# Shaping a minibinder against the toxin RelE

The target is the bacterial toxin RelE: MYELILSPDAEKALSKLQRSDRKLFKQIASAIDQLAGDPFLGKPLVENLKGFHSYRVRDYRILYEIENKFLRVLILQIQHRKEVYR

The starting design is a 79-residue minibinder: EEEYDLLYRVRFREGGEEILLNVFFSTRDKEALKEVARIAKEIAKKAKSMKAAKKKFEELEELVEDYGDFKVFPARKLR

The two are predicted to dock like this:
């Protein structure tokens, strides 16, 4: 199991969700726990640095970095996905 | 429905600390992904400070507003 580290931005996003949408908060918290068990569940991102992944939960995405040498998962951002219709 | 996700990270030193700027772009348009990647690299090469880079990335965000989900956020080394 990987050590989880949440960025300040991720902590703020979780706190906001806990207050505004408890069901979604639980879903995202559960997803983060799953990533600690298997961080390769998410989709790798393209370009310039290895180790960055994203994982979709409903209309949100979890952006994270895997530091495999240290067995750590760094949760960088929990973002609402923008819908683009054009 | 396929989305292509990009993360480009730029490093700056300010006040003796290393500061990271993350540029994220998610799009269904593979051509837009390639162009954003190219422009982000150029901005990273030419920018002399994080403030200058952020301004240029904000201009890029406006330019690609209708092509995808563009976000810029600072980060710092957690370890």
């Amino acid at each position: 199991m990987y050590e989880l580290i949440l960025s300040p931005d991720a902590e703020k996003a979780l706190s906001k969700l806990q207050r505004s949408d408890r069901k979604l908060f639980k879903q995202i918290a559960s997803a983060i726990d799953q990533l600690a068990g298997d961080p390769f569940l998410g989709k790798p991102l393209v370009e310039n640095l290895k180790g960055f992944h994203s994982y979709r939960v409903r209309d949100y995405r979890i952006l994270y970095e895997i530091e495999n040498k240290f067995l750590r998962v760094l949760i960088l951002q929990i973002q609402h996905r923008k819908e683009v219709y054009r | 429905e396929e989305e292509y996700d990009l993360l480009y990270r730029v490093r700056f030193r300010e006040g003796g600390e290393e500061i990271l700027l993350n540029v994220f772009f998610s799009t269904r348009d593979k051509e837009a992904l390639k162009e954003v990647a190219r422009i982000a690299k150029e901005i990273a090469k030419k920018a002399k400070s994080m403030k200058a880079a952020k301004k240029k990335f904000e201009e890029l965000e406006e330019l690609v507003e209708d092509y995808g989900d563009f976000k810029v956020f600072p980060a710092r080394k957690l370890r």

The site on RelE combines a sheet face, carrying F52, L63 and R61, with a loop running through K43, L45 and V46 and a basic tail that includes R81, K82 and R86. The binder lays its first strand along that loop, sets aromatic rings against the sheet, and meets the tail with acidic residues.

All structures and binding effects here come from computation, and none is an experimental finding. Each mutant is made from, and compared with, the parent, meaning the best design so far.

## F24→L

Binder F24, on the second strand, rests against target R61 and L63. Can leucine do the same job?

Result: Predicted affinity decreases, and the mutant cannot be placed reliably on RelE. Leucine keeps the hydrophobic character, so the broad aromatic face may be what is missing.

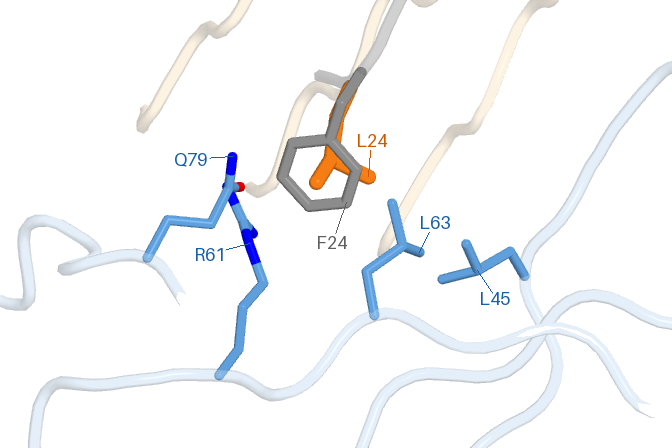
F24→L near target L45, R61, L63 and Q79, with the old side chain in gray, the new one in orange and target residues in blue. In every panel, a dashed line is a polar contact in that particular model; the description keeps to bonds found in a majority of the models.

## L7→F + K71→I

On the binder's first strand, L7 touches target L45 and F52. On its third, K71 touches target Q79 and lies near the equally positive R61. What follows from enlarging one and neutralizing the other?

Result: The predicted effect is negative. Both new side chains keep their packing partners and the charge repulsion disappears, so the contacts do not readily explain the decline.

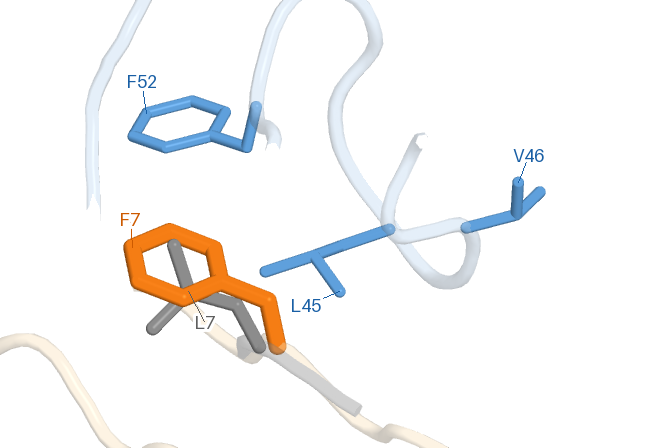
L7→F beside target L45, V46 and F52.

## F24→P + D66→E

Binder F24 lies against target R61 and L63, while binder D66, in the second helix, meets target R86. How do proline and a longer acid fare?

Result: Predicted affinity decreases sharply, with no dependable binding arrangement. Proline removes both an aromatic ring and a backbone hydrogen-bond donor from a strand, making it the likelier cause, although the pair does not isolate it.

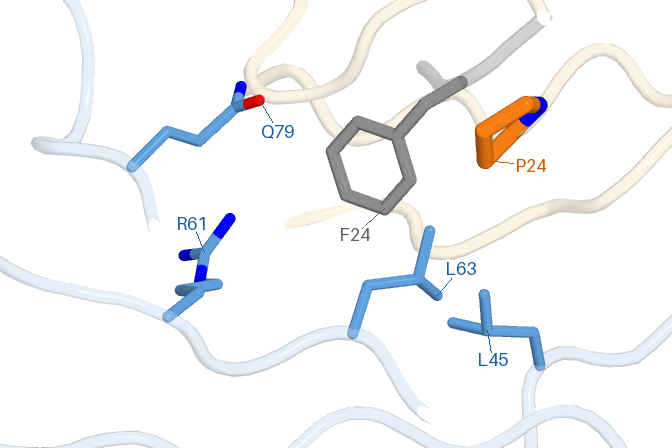
F24→P among target L45, R61, L63 and Q79.

## K71→H + R79→Y

Binder K71 and the terminal R79 sit near positive target residues, R61 and R72 respectively. Does replacing both charges matter?

Result: The pair is predicted to be harmless, without improving on the parent. H71 still touches target Q79, and Y79 lies against target E67, R72 and L74, hydrogen-bonding to E67. These charges may be too exposed to water to cost much.

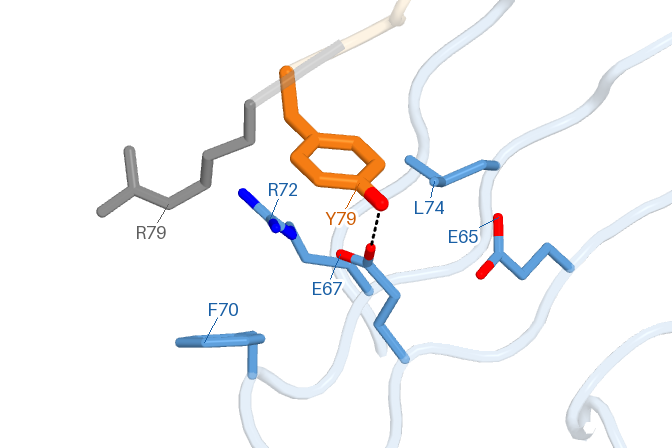
R79→Y with target E65, E67, F70, R72 and L74.

## D66→E

Binder D66 leans on target R86. What does one extra methylene group do by itself?

Result: Predicted affinity is essentially unchanged, and the parent stays. E66 keeps the contact and adds a backbone hydrogen bond with target R86. This tolerance points to proline as the problem in F24→P + D66→E.

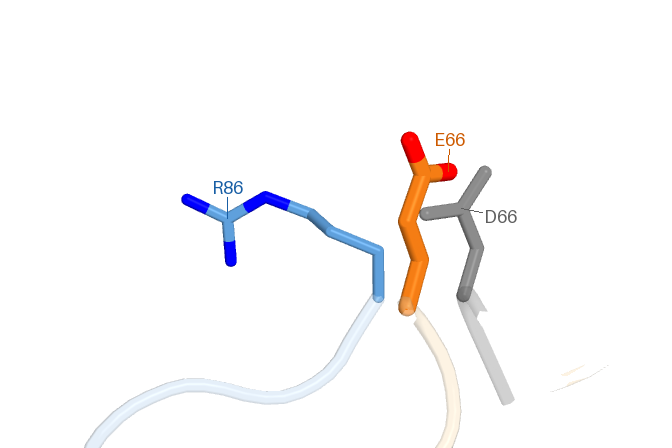
D66→E next to target R86.

## E3→W + L33→Y

Binder E3, in the opening loop, forms a salt bridge with target R81 and a backbone hydrogen bond to K43. Binder L33, in the first helix, grazes target V46. What if both become aromatic?

Result: The combination is predicted to be harmful, and its placement on RelE is uncertain. Losing an acid beside the basic tail could be responsible, as could bringing a hydroxyl toward target V46.

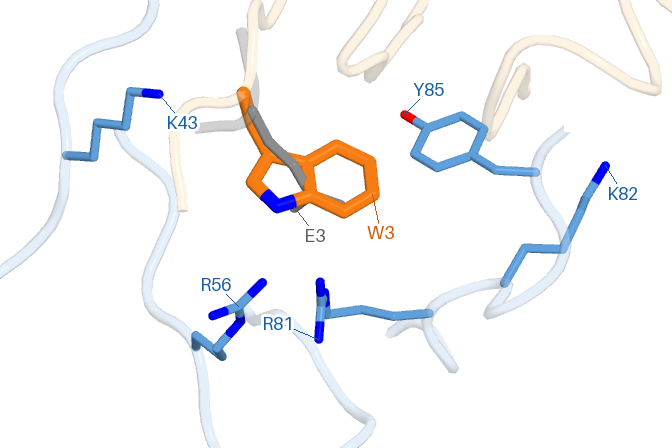
E3→W amid target K43, R56, R81, K82 and Y85.

## D5→E + E65→K

Binder D5, on the first strand, pairs with target K43, touches L45, and hydrogen-bonds to V46 and S54. The binder's E65, in the second helix, bonds through its backbone to target K82. What comes of lengthening one acid and reversing the other's charge?

Result: The predicted effect is neutral, so neither mutation is kept. E5 trades its salt bridge to target K43 for one to R61, perhaps an even exchange. K65 retains the backbone bond, which needs no particular side chain.

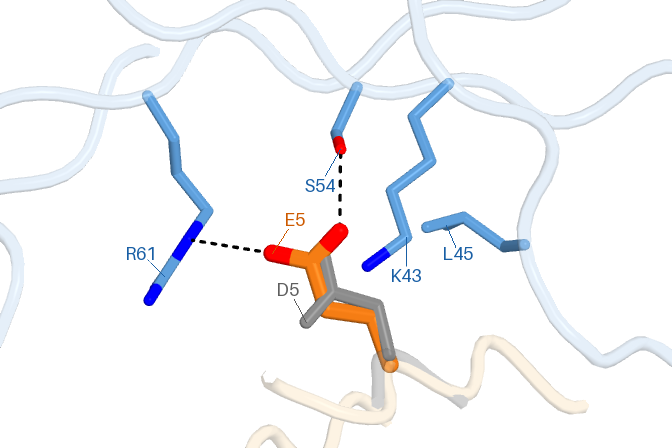
D5→E with target K43, L45, S54 and R61.

## D5→E + L33→F

Binder D5 still pairs with target K43, and binder L33 only brushes target V46. How does the longer acid do alongside a phenylalanine?

Result: Predicted affinity increases, and this mutant becomes the parent. E5 reaches target R61, while F33 settles against target V46, as does binder Y8. Since D5→E brings no gain in the previous pair, better cover of that valine is the likely reason, though L33→F is not tested alone.

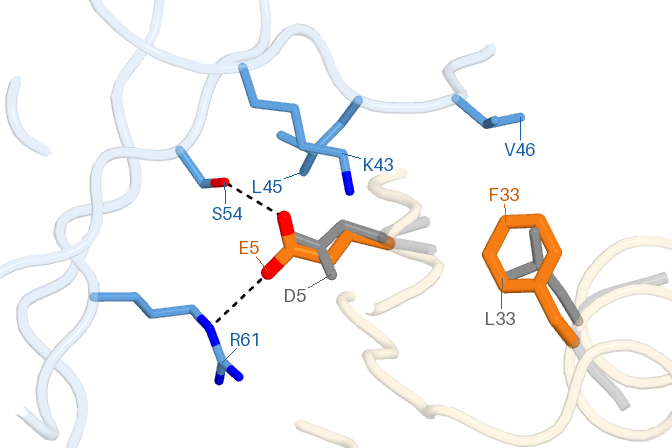
D5→E + L33→F around target K43, L45, V46, S54 and R61.

## F24→Y + Y67→F

In this parent, binder F24 contacts target L45, R61, L63 and Q79, while binder Y67, in the second helix, skims target Y85. What happens when one ring gains a hydroxyl and the other loses one?

Result: The predicted effect is positive, and both mutations carry forward. Y24 preserves the ring's packing and adds a hydrogen bond to target R61, and F67 lies against target R86. Binder E5 also gains a salt bridge to target K43. Either mutation could supply the benefit.

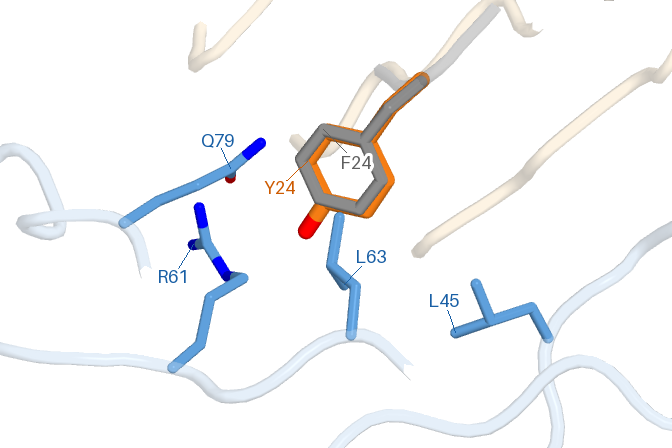
F24→Y against target L45, R61, L63 and Q79.

## A75→L

Binder A75, on the third strand, has no lasting contact with RelE. Can a larger side chain make a difference there?

Result: Leucine is predicted to be helpful and joins the parent. It makes only glancing contact with target S7, L74 and L76, while binder F73 regains contact with target L76. It may extend a hydrophobic edge, though such light contacts are a partial explanation at best.

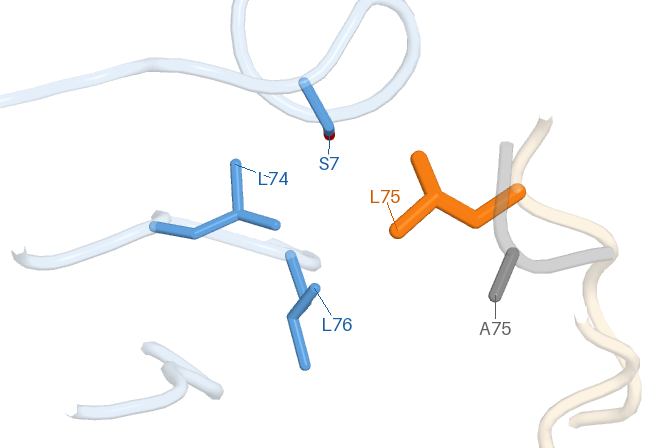
A75→L facing target S7, L74 and L76.

## L7→R

Binder L7 touches target F52 and shares a backbone hydrogen bond with target V46. How does arginine behave here?

Result: Predicted affinity decreases steeply, and no trustworthy complex emerges. A charged group probably pays heavily for leaving water to enter this hydrophobic patch.

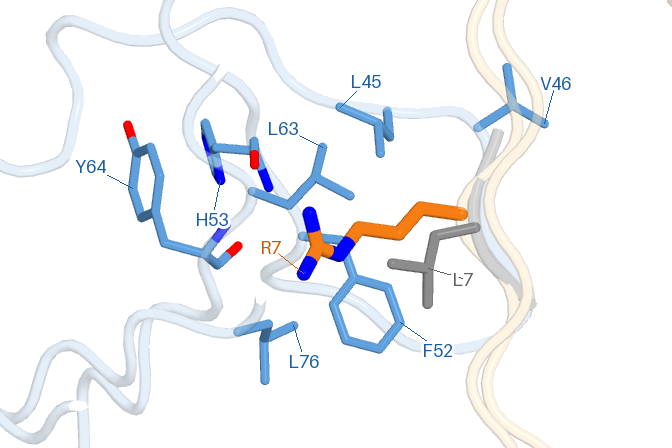
L7→R laid onto the parent's pose, with target L45, V46, F52, L63 and L76 among the residues drawn.

## F33→H

Binder F33 covers target V46. Is histidine's smaller, more polar ring equivalent?

Result: The predicted effect is strongly negative. H33 contacts target E47 instead of V46, and binder Y8, R9 and F67 also lose packing. The valine seems to favor a large nonpolar partner, which supports the earlier reading of L33→F.

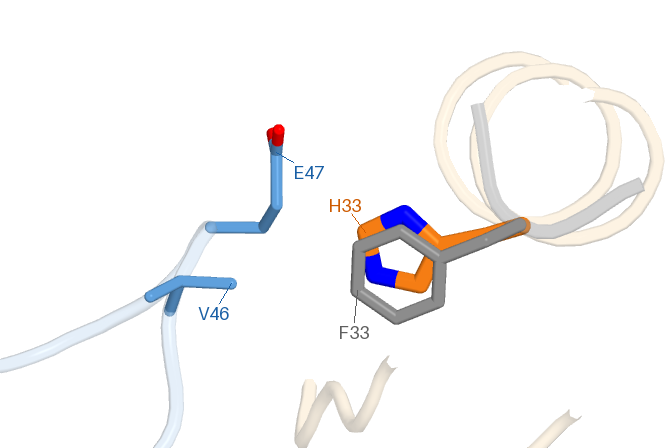
F33→H beside target V46 and E47.

## L6→M + R79→Q

Binder L6, on the first strand, touches target V46, and binder R79 remains near target R72. What do a flexible hydrophobe and an uncharged amide change?

Result: Predicted affinity holds about level, and the parent is retained. M6 keeps the valine contact, while Q79 finds no regular partner. Once again, the repulsion at the binder's end appears unimportant.

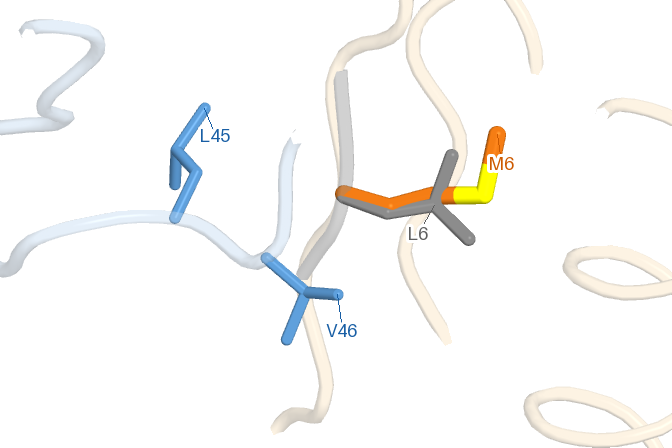
L6→M near target L45 and V46.

## Y8→E

Binder Y8, also on the first strand, lies along target E47 and N48. With so many basic residues in the site, how does another acid fare?

Result: The mutation is predicted to be harmful. E8 makes no stable contact, and binder L6 and L7 lose their links to target V46. Loss of the ring, possibly with repulsion from target E47, appears to loosen the strand.

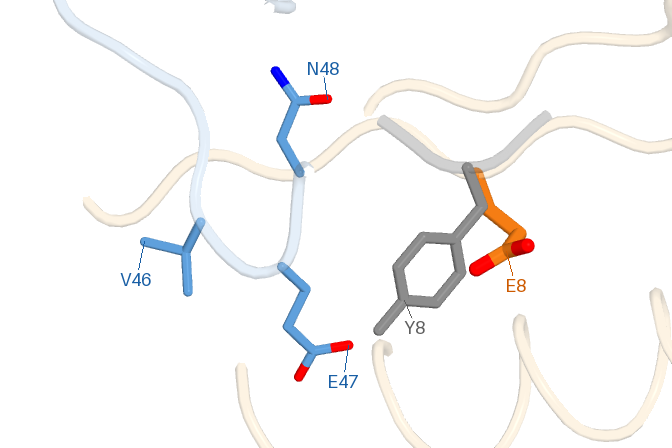
Y8→E alongside target V46, E47 and N48.

## L6→V

Binder L6 reaches target V46. Valine generally suits strands, but does it suit this position?

Result: Predicted affinity decreases. V6 touches target E47 instead, and the binder's backbone hydrogen bonds to target V46 and N48 disappear. Valine probably lacks the reach that leucine and methionine share.

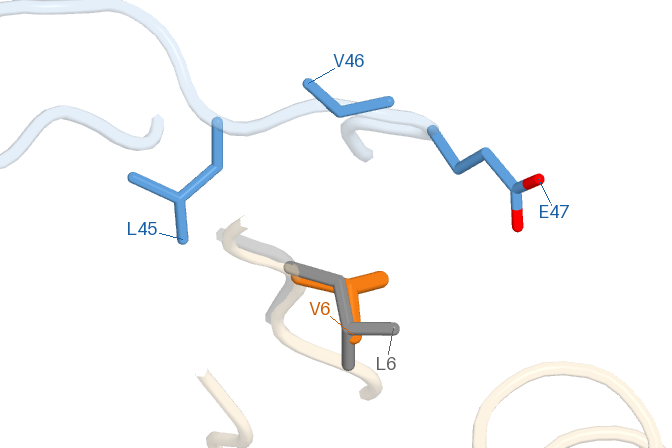
L6→V with target L45, V46 and E47.

## L6→M + Y8→M

Binder L6 meets target V46, and binder Y8 meets target E47 and N48. Can methionine stand in for both?

Result: The predicted effect is negative. M6 holds its contact, but M8 only grazes target N48, and binder F67 parts from target R86. Because L6→M is tolerated in an earlier pair, the missing tyrosine is the likelier cause.

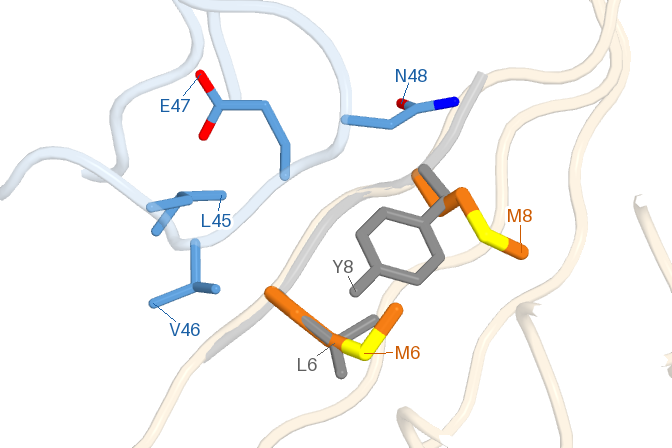
L6→M + Y8→M along target L45, V46, E47 and N48.

## L7→M + Y8→M

Binder L7 sits against target F52, and binder Y8 against target E47 and N48. What if the methionines go here?

Result: This pair is predicted to be harmful. M7 keeps its backbone bond and touches target L45 and F52, whereas M8 scarcely reaches target N48 and binder F67 again loses target R86. The repeated pattern implicates Y8→M without clearing L7→M.

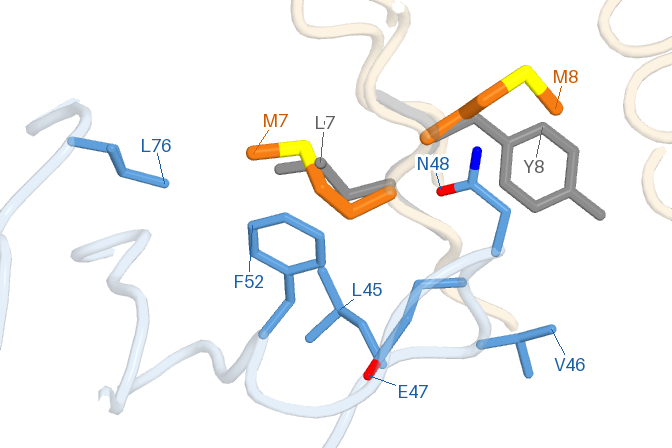
L7→M + Y8→M with target L45, V46, E47, N48, F52 and L76.

## What RelE wants from a binder

The best design carries D5→E + F24→Y + L33→F + Y67→F + A75→L. Its predicted binding is far better than that of the start, and its interface is modelled with confidence.

Its sequence is: EEEYELLYRVRFREGGEEILLNVYFSTRDKEAFKEVARIAKEIAKKAKSMKAAKKKFEELEELVEDFGDFKVFPLRKLR

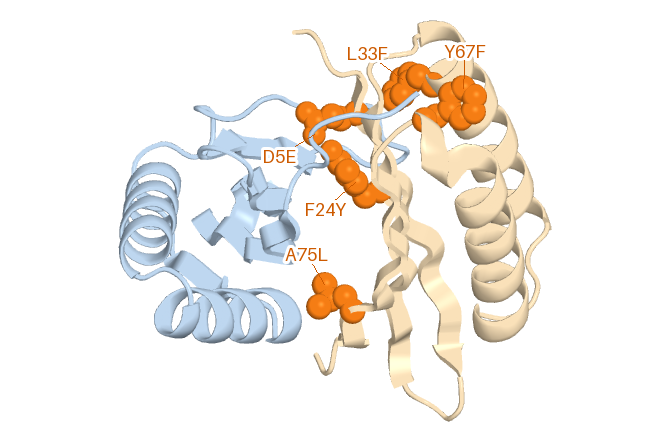
The whole final complex, with RelE in pale blue, the binder in pale orange and the side chains that differ from the start as orange spheres.

The predictions favor a binder strand hydrogen-bonded along target V46 and N48 and supported by well-fitted side chains. On the binder, that means a hydrophobe with enough reach at position 6, leucine at 7, tyrosine at 8, and a nonpolar ring at 33 to cover the target's valine.

Across RelE's sheet, they favor an aromatic residue at binder position 24, where tyrosine can also bond to target R61, and leucine at binder position 75. In the best model, the binder's acids at 3, 5 and 69 complement target K43, R61 and R81, and binder F67 meets target R86, although their separate contributions are untested.

The predictions argue against a positive charge at binder position 7, histidine at 33, valine at 6, and losing the rings at 8 or 24. Removing the charge at 79 or lengthening the acid at 66 brings no predicted gain in the mutants tried, so a tidier set of contacts need not mean a better design.